Student: How does a nanobody hold a helical surface that mixes greasy side chains with charges of both signs? The target is an HTH araC/xylS-type domain-containing protein from unclassified Acidobacteriota.

Target sequence: MKITDFIDNHPGKVDCNLDNICKQLGLALSGRQARRVFRRAMRIGFKEYLKKSRLAFAAEQLKKTTTVPIKAIAADAGYERTAEFGRSFKSLFLLSPTEFRAVWRQNKRAA

Starting nanobody: QVQLQESGGGLVQSGGSLRLSCAASRNGSNGLEMGWYRQAPGNQRELVASIKFFGGAKYVDSVKGRFTISRDIAENTVYLQMNSLNPEDTAVYYCKGIFVDGKELRDYWGKGTQVTVSS

The two are predicted to dock like this:
């Protein structure tokens, strides 16, 4: 799906407004129509997909580095507020970003 | 405690296809990384394919272009579509997942499902 390819390429830079994404991609769909098509195709809503994509992007960055501040990783993933990022990350991965980075390094799974 | 259950194995002729499924129990988080390993008699268990929570898939060279790993996050399930099977693909296929368990990451393995490819 073109929308998911667009999101997955750079989730931190994707506007959460699906109308704008459709304009950028030249799709003849309203945002409401695009949300309906997206939910049918992906079996999850657009907002939830984008949220999970951003958090997964952040998780990959946390695996790769111990020196980049959590605030910078959150910002690069598209979060304006580090506290919101932290809560959302923990809700999805069951560890805070700081805990996740520490635990990943302990298990030497960076590759 | 996460339990992984494989299904979809069986006997198939060379050139045929199978689709493996691995369902994770609902007691844990979603898998951070899920994958398929295989072990033929007399050999070590080897990675076949793995997939990150979102996006990124990796494949061993011998299956590239023939096998596709995918996952359904909502169902906590990972799949392996195996096309153009040959006798060298015969093995027990194991699902593996990396899950958060308390304040740790732990590996979980399924019991395995037999795939047999006849010539």
């Amino acid at each position: 799906m073109k929308i998911t390819d667009f999101i997955d390429n750079h989730p931190g830079k994707v506007d959460c407004n699906l109308d704008n994404i459709c304009k950028q991609l030249g799709l003849a769909l309203s945002g409401r129509q695009a949300r309906r098509v997206f939910r049918r195709a992906m079996r999850i809503g657009f907002k939830e997909y984008l949220k999970k994509s951003r958090l997964a992007f952040a998780a990959e960055q946390l695996k790769k580095t111990t020196t980049v501040p959590i605030k910078a990783i959150a910002a690069d993933a598209g979060y304006e507020r580090t506290a919101e990022f932290g809560r959302s990350f923990k809700s999805l991965f069951l560890l805070s970003p700081t805990e996740f980075r520490a635990v990943w390094r302990q298990n030497k799974r960076a590759a | 405690q996460v339990q992984l259950q494989e299904s979809g194995g069986g006997l198939v002729q060379s050139g045929g296809s199978l689709r493996l499924s691995c369902a994770a129990s609902r007691n844990g988080s979603n898998g951070l990384e899920m994958g398929w390993y295989r072990q033929a008699p007399g050999n070590q268990r080897e990675l076949v394919a793995s997939i990150k929570f979102f996006g990124g898939a990796k494949y061993v060279d011998s299956v590239k272009g023939r096998f596709t790993i995918s996952r359904d996050i909502a169902e906590n399930t990972v799949y392996l579509q195996m096309n153009s099977l040959n006798p060298e693909d015969t093995a027990v296929y194991y699902c593996k997942g990396i899950f958060v368990d308390g304040k740790e990451l732990r590996d979980y393995w399924g019991k395995g499902t037999q795939v047999t490819v006849s010539s």

Tutor: It has to cover the nonpolar groups without burying unpaired charges. All structures and outcomes here come from prediction, and real binding may differ. Numbering is sequential along each chain, and residues are the nanobody's unless called the target's.

Student: The starting design is our baseline. With glutamate in place of Ser29, valine in place of Leu32 and histidine in place of Phe53, does binding go down?

Tutor: Yes, predicted binding falls, and the complex cannot be placed reliably. In the baseline, these CDR1 and CDR2 residues lie against the target's Ala56, Leu92, Phe93, Leu94 and Phe100. Smaller or more polar side chains may cover that greasy patch poorly.

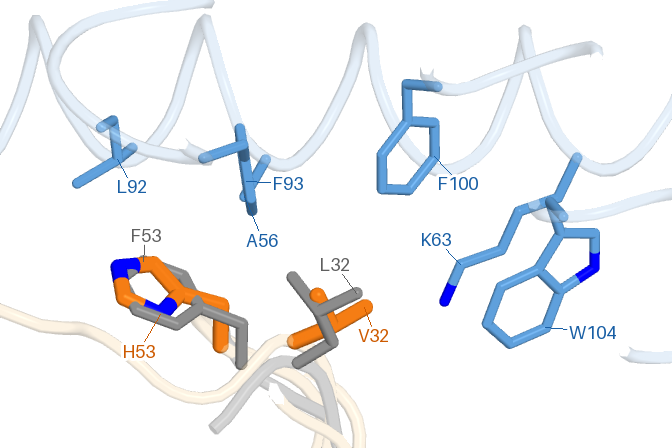
Valine at 32 and histidine at 53 near target Leu92, Phe93 and Phe100, with old side chains gray, new ones orange and target residues blue. Here and below, any dashes link polar atoms that lie close in one sampled model; only those that persist from model to model count as bonds in the text.

Student: Would asparagine in place of Ser29, lysine in place of Ile98 and alanine in place of Gly102 be worth keeping?

Tutor: Not especially; predicted binding barely changes, so the baseline stays. Asn29 touches the target's Leu94 as serine does. Position 98 trades the target's Arg109 for packing on its Trp104 and a hydrogen bond to its Asn107, while Lys103 stops packing against target Glu99. Gains and losses may cancel.

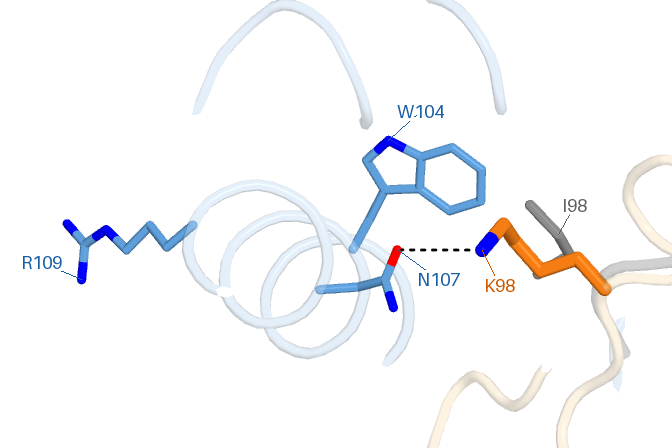
Lysine in place of Ile98 near target Trp104, Asn107 and Arg109.

Student: Could isoleucine in place of Val100, proline in place of Gly102 and leucine in place of Glu104 cost some grip?

Tutor: Yes, the modelled grip loosens, leaving no dependable pose. Val100 rests on the target's Leu94 and Leu95, whereas the other two only graze the target. Isoleucine may crowd that spot, or proline may distort CDR3.

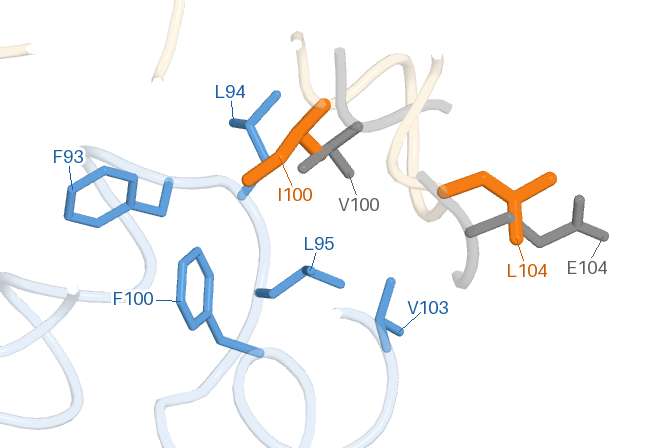
Isoleucine at 100 and leucine at 104 near target Leu94, Leu95 and Val103.

Student: Does binding drop with serine in place of Lys103, proline in place of Glu104 and phenylalanine in place of Leu105?

Tutor: Yes, it is predicted to drop, and the new contacts are uncertain. Serine cannot reproduce Lys103's salt bridge to the target's Glu99. Phenylalanine may also fit poorly where Leu105 meets the target's Val103 and Trp104, and proline restricts the backbone.

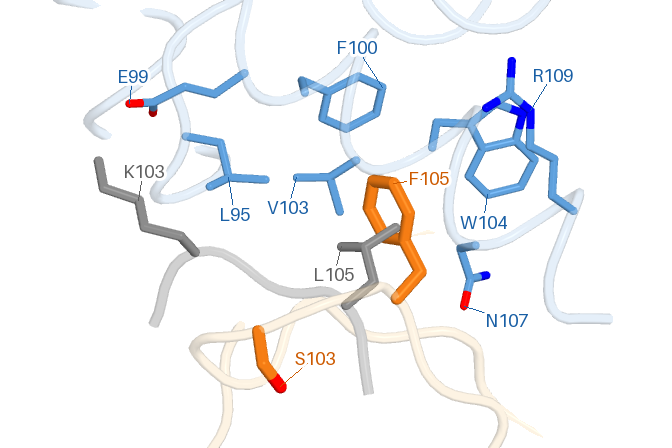
Phenylalanine at 105 and serine at 103 near target Glu99, Val103 and Trp104.

Student: Should we adopt leucine in place of Phe54, arginine in place of Leu105 and threonine in place of Asp107?

Tutor: No, expected binding declines sharply, with no trustworthy pose. The design gives up a ring lying against the target's Tyr49, Lys52, Ser53 and Ala56, puts charge at a greasy contact, and removes Asp107's salt bridge to target Arg109. Any of these could be responsible.

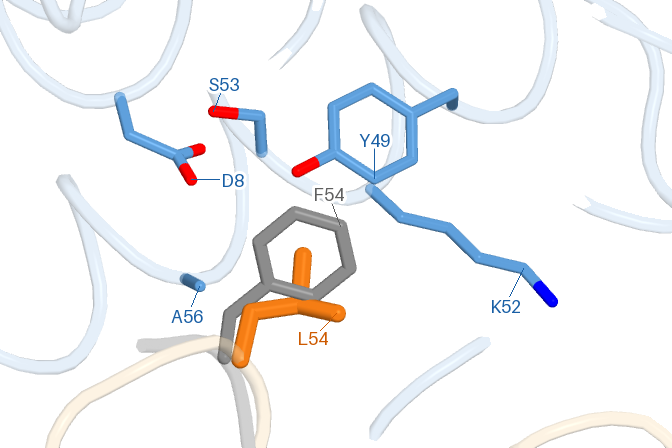
Leucine in place of Phe54 near target Tyr49, Lys52, Ser53 and Ala56.

Student: Could asparagine in place of the nanobody's Lys52 weaken its hold?

Tutor: Yes, the predicted hold weakens greatly, and no reliable arrangement emerges. This CDR2 lysine forms a salt bridge with the target's Glu60, and asparagine is shorter and neutral. Since it is the only mutation, that charge pair looks important.

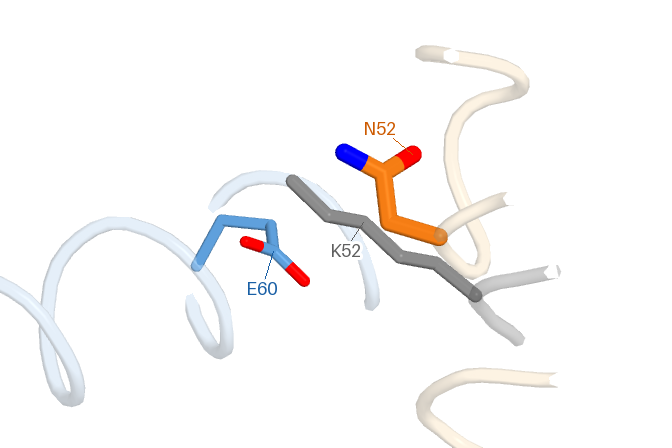
Asparagine in place of the nanobody's Lys52 near target Glu60.

Student: With alanine in place of Ser29 and isoleucine in place of Leu105, does binding go down?

Tutor: No, predicted binding goes up, and this becomes the baseline. Ala29 lets go of the target's Leu94. Ile105 keeps leucine's contacts with the target's Val103 and Trp104, and adds packing on its Phe100 and a backbone hydrogen bond to its Asn107. The branched shape plausibly fits better, though alanine may contribute too.

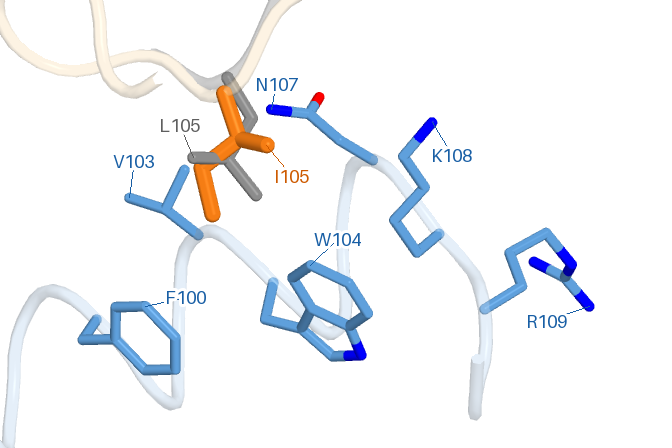
Isoleucine in place of Leu105 near target Phe100, Val103, Trp104 and Asn107.

Student: Are methionine in place of Val100 and tyrosine in place of Gly102 worth keeping?

Tutor: No, computed binding declines steeply, and the pose is unresolved. Val100 sits against the target's Leu95, which Gly102 just brushes. Both replacements are larger, so the loop may lack room for them.

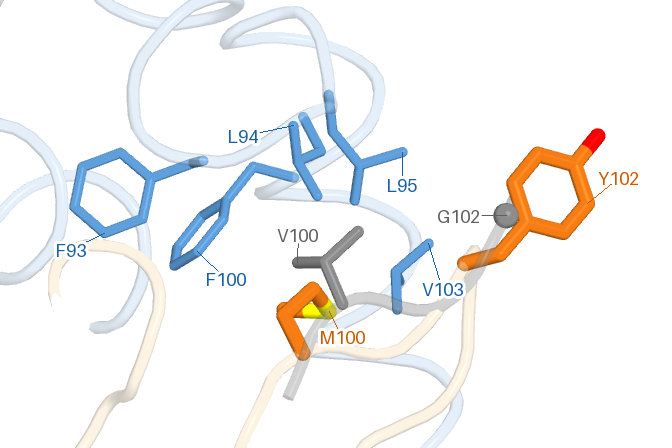
Methionine at 100 and tyrosine at 102 near target Leu94 and Leu95.

Student: Could alanine in place of Asn30 cost some grip?

Tutor: No, the modelled grip tightens, giving a new baseline. Asn30 only skims the target's Leu92, while Ala30 nestles against its Phe93 and Leu94. A methyl group probably suits these nonpolar neighbours better than an amide. Elsewhere, Arg71 gains a hydrogen bond to target Tyr49, Phe54 trades target Ser53 for Ile44, and Phe53 leaves target Phe93.

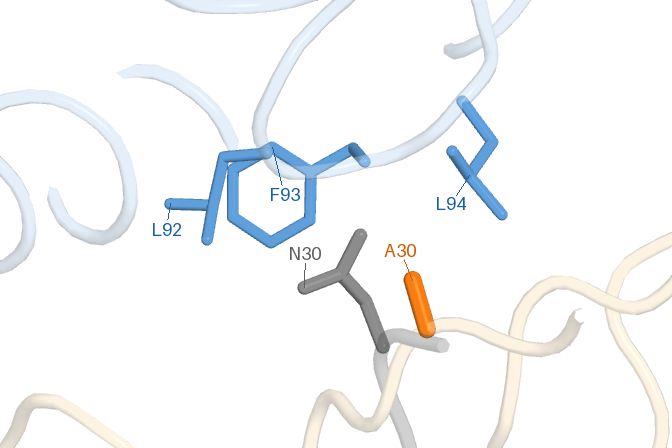
Alanine in place of Asn30 near target Leu92, Phe93 and Leu94.

Student: Does binding fall with tyrosine in place of Gly55, tryptophan in place of Val100 and tyrosine in place of Asp107?

Tutor: Yes, it is predicted to fall a long way, with no credible pose. Gly55 lies at the edge of the target's Asp8 and Tyr49, Val100 meets its Leu95, and Asp107 has no stable partner in this baseline. Large rings may crowd the first two sites.

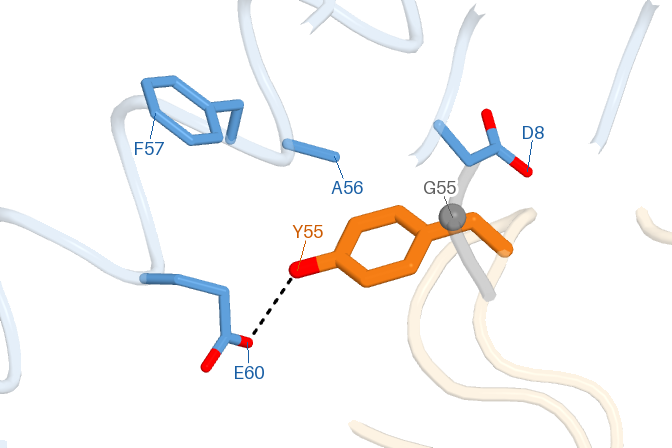
Tyrosine in place of Gly55 near target Asp8, Ala56 and Glu60.

Student: Would arginine in place of Lys103 and leucine in place of Glu104 be worth adopting?

Tutor: Not particularly; expected binding stays level, and the baseline stands. Arginine keeps the salt bridge to the target's Glu99 and reaches its Leu95, but remains near its like-charged Lys90. Position 104 still just grazes target Val103. Arg71 gains a salt bridge to target Asp8, while Phe54 loses target Ile44.

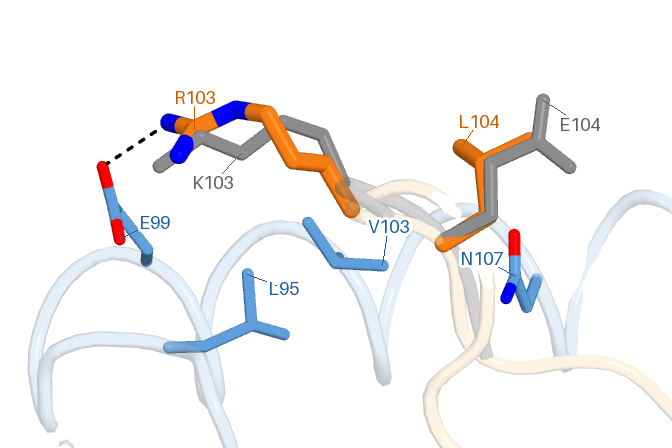
Arginine at 103 and leucine at 104 near target Leu95, Glu99 and Val103.

Student: Could leucine in place of Glu104, alone, loosen the grip?

Tutor: No, the predicted grip stays about as before, and so does the baseline. Either side chain only brushes the target's Val103, so leucine probably buries little surface. Phe54 again loses target Ile44.

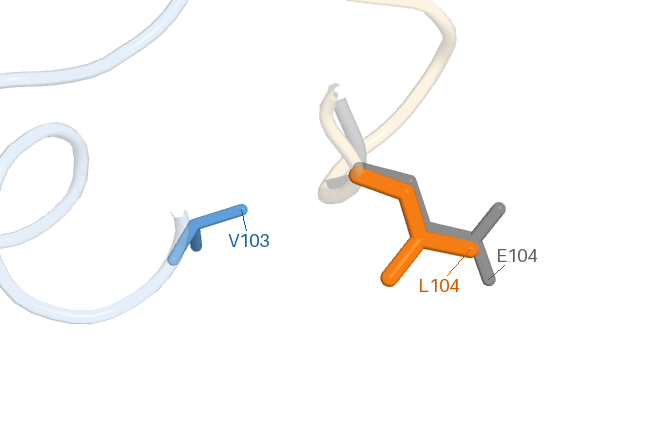
Leucine in place of Glu104 near target Val103.

Student: With isoleucine in place of Leu32, lysine in place of Gly56 and serine in place of Gly102, does binding decrease?

Tutor: Yes, computed binding decreases. Ile32 retains the target's Phe93 and Phe100, but positions 56 and 102 lose their faint contacts. Ala30 shifts from target Leu94 to Leu92, gaining a backbone hydrogen bond, and the nanobody's Lys52 stops packing against target Glu60. Replacing flexible glycines may reshape the loops, though no mutation is isolated.

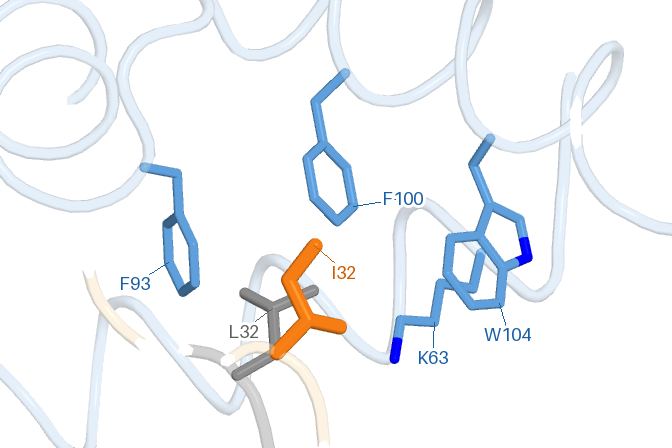
Isoleucine in place of Leu32 near target Phe93 and Phe100.

Student: Is tryptophan in place of Gly102 one to keep?

Tutor: No, predicted binding declines. Glycine skims the target's Leu95, but tryptophan finds no lasting partner. Phe53 and Phe54 pick up target Ala56, yet Ala30 loses target Leu94 and Arg71 its hydrogen bond to target Tyr49. The bulk seems to shift the whole fit.

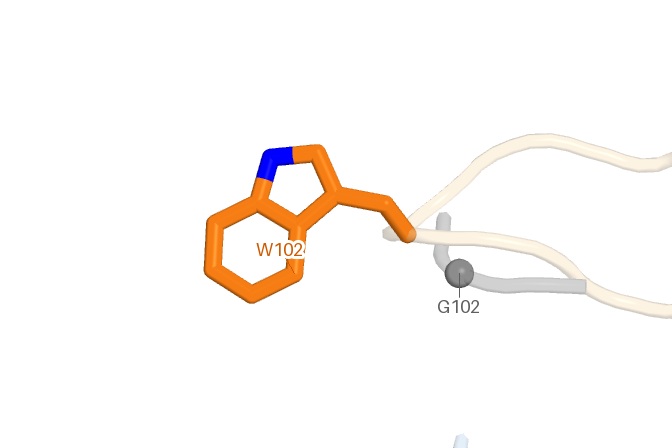
Tryptophan in place of Gly102, with no target residue close enough to draw.

Student: Could isoleucine in place of Gly31, tryptophan in place of Phe53 and arginine in place of Lys103 cost some grip?

Tutor: No, the modelled grip tightens, and this becomes the baseline. Neither Ile31 nor Trp53 touches the target consistently, and Arg103 keeps lysine's salt bridge to target Glu99. Arg71 pairs with target Asp8, but it also does so in the earlier arginine design, which stays level. The contacts do not explain the gain.

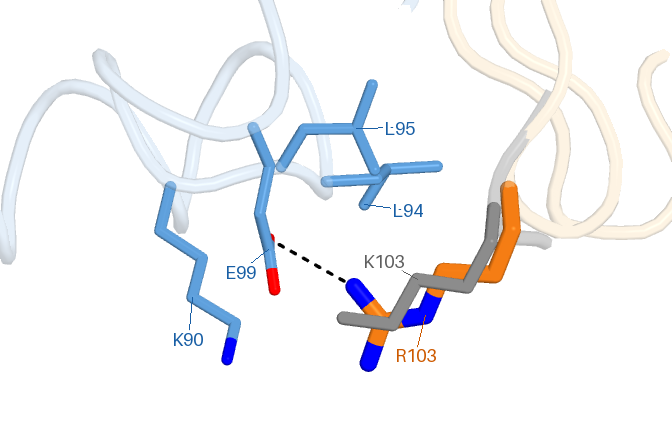
Arginine in place of Lys103 near target Lys90, Leu95 and Glu99.

Student: On this baseline, does leucine in place of Glu104 lower binding?

Tutor: No, predicted binding stays level, so it is not adopted. Position 104 remains at the fringe of the target's Val103. Framework Glu75 gains packing against target Arg43, to no clear benefit.

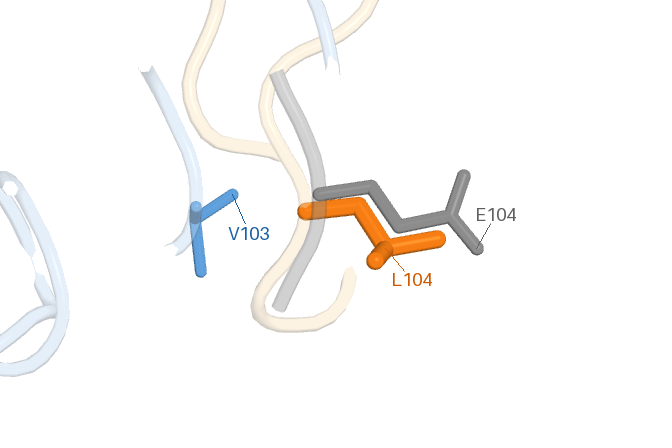
Leucine in place of Glu104 beside target Val103.

Student: Would tyrosine in place of Ile105 and tyrosine in place of Asp107 be worth keeping?

Tutor: No, expected binding declines. Tyr105 still covers the target's Phe100, Val103 and Trp104, but trades the backbone hydrogen bond to its Asn107 for one to the backbone of its Phe100. Tyr107 only grazes the target and forfeits the salt bridge that aspartate makes here with target Arg109. That lost pairing may outweigh the added bulk.

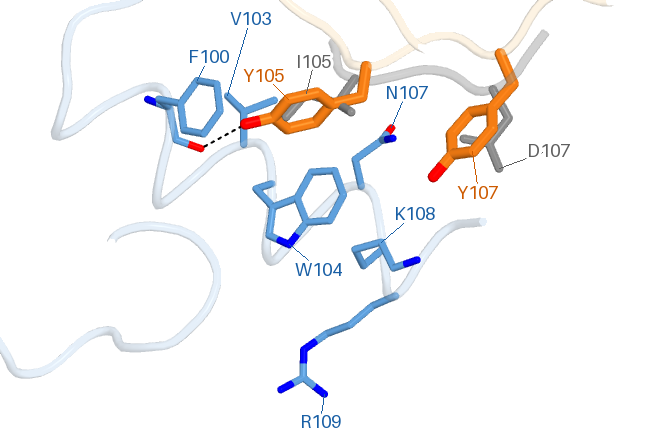
Tyrosines at 105 and 107 near target Phe100, Trp104, Asn107 and Arg109.

Student: Which design is best overall?

Tutor: The baseline carrying Ala29, Ala30, Ile31, Trp53, Arg103 and Ile105. It is predicted to bind far better than the start, with moderate confidence in its interface.

Final sequence: QVQLQESGGGLVQSGGSLRLSCAASRNGAAILEMGWYRQAPGNQRELVASIKWFGGAKYVDSVKGRFTISRDIAENTVYLQMNSLNPEDTAVYYCKGIFVDGREIRDYWGKGTQVTVSS

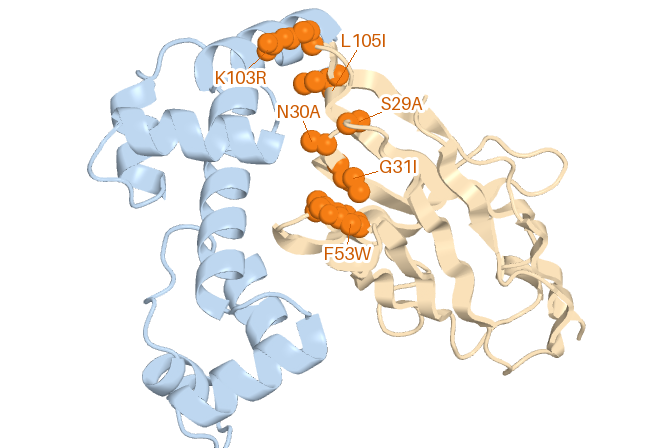
The whole final complex, target pale blue and nanobody pale orange, with mutated side chains as orange spheres.

Student: What does this target want from a binder?

Tutor: The predictions favor modestly sized nonpolar side chains on its greasy patch: Ala30 and Leu32 around target Phe93, Val100 on target Leu95, and Ile105 against target Phe100, Val103 and Trp104. Phe54 supplies a ring beside target Tyr49.

Around these, they favor matched charges, most clearly the nanobody's Lys52 with target Glu60. Lysine or arginine at 103 pairs with target Glu99, and Asp107 with target Arg109. From the framework, Arg71 meets target Asp8, while Asp72 and Glu75 meet target Arg43.

They disfavor removing the charge at 52 or putting tryptophan at 102, and leucine at 104 adds little. Larger residues at 100, rings at 105 and prolines in CDR3 also look best avoided, although those appear only alongside other mutations.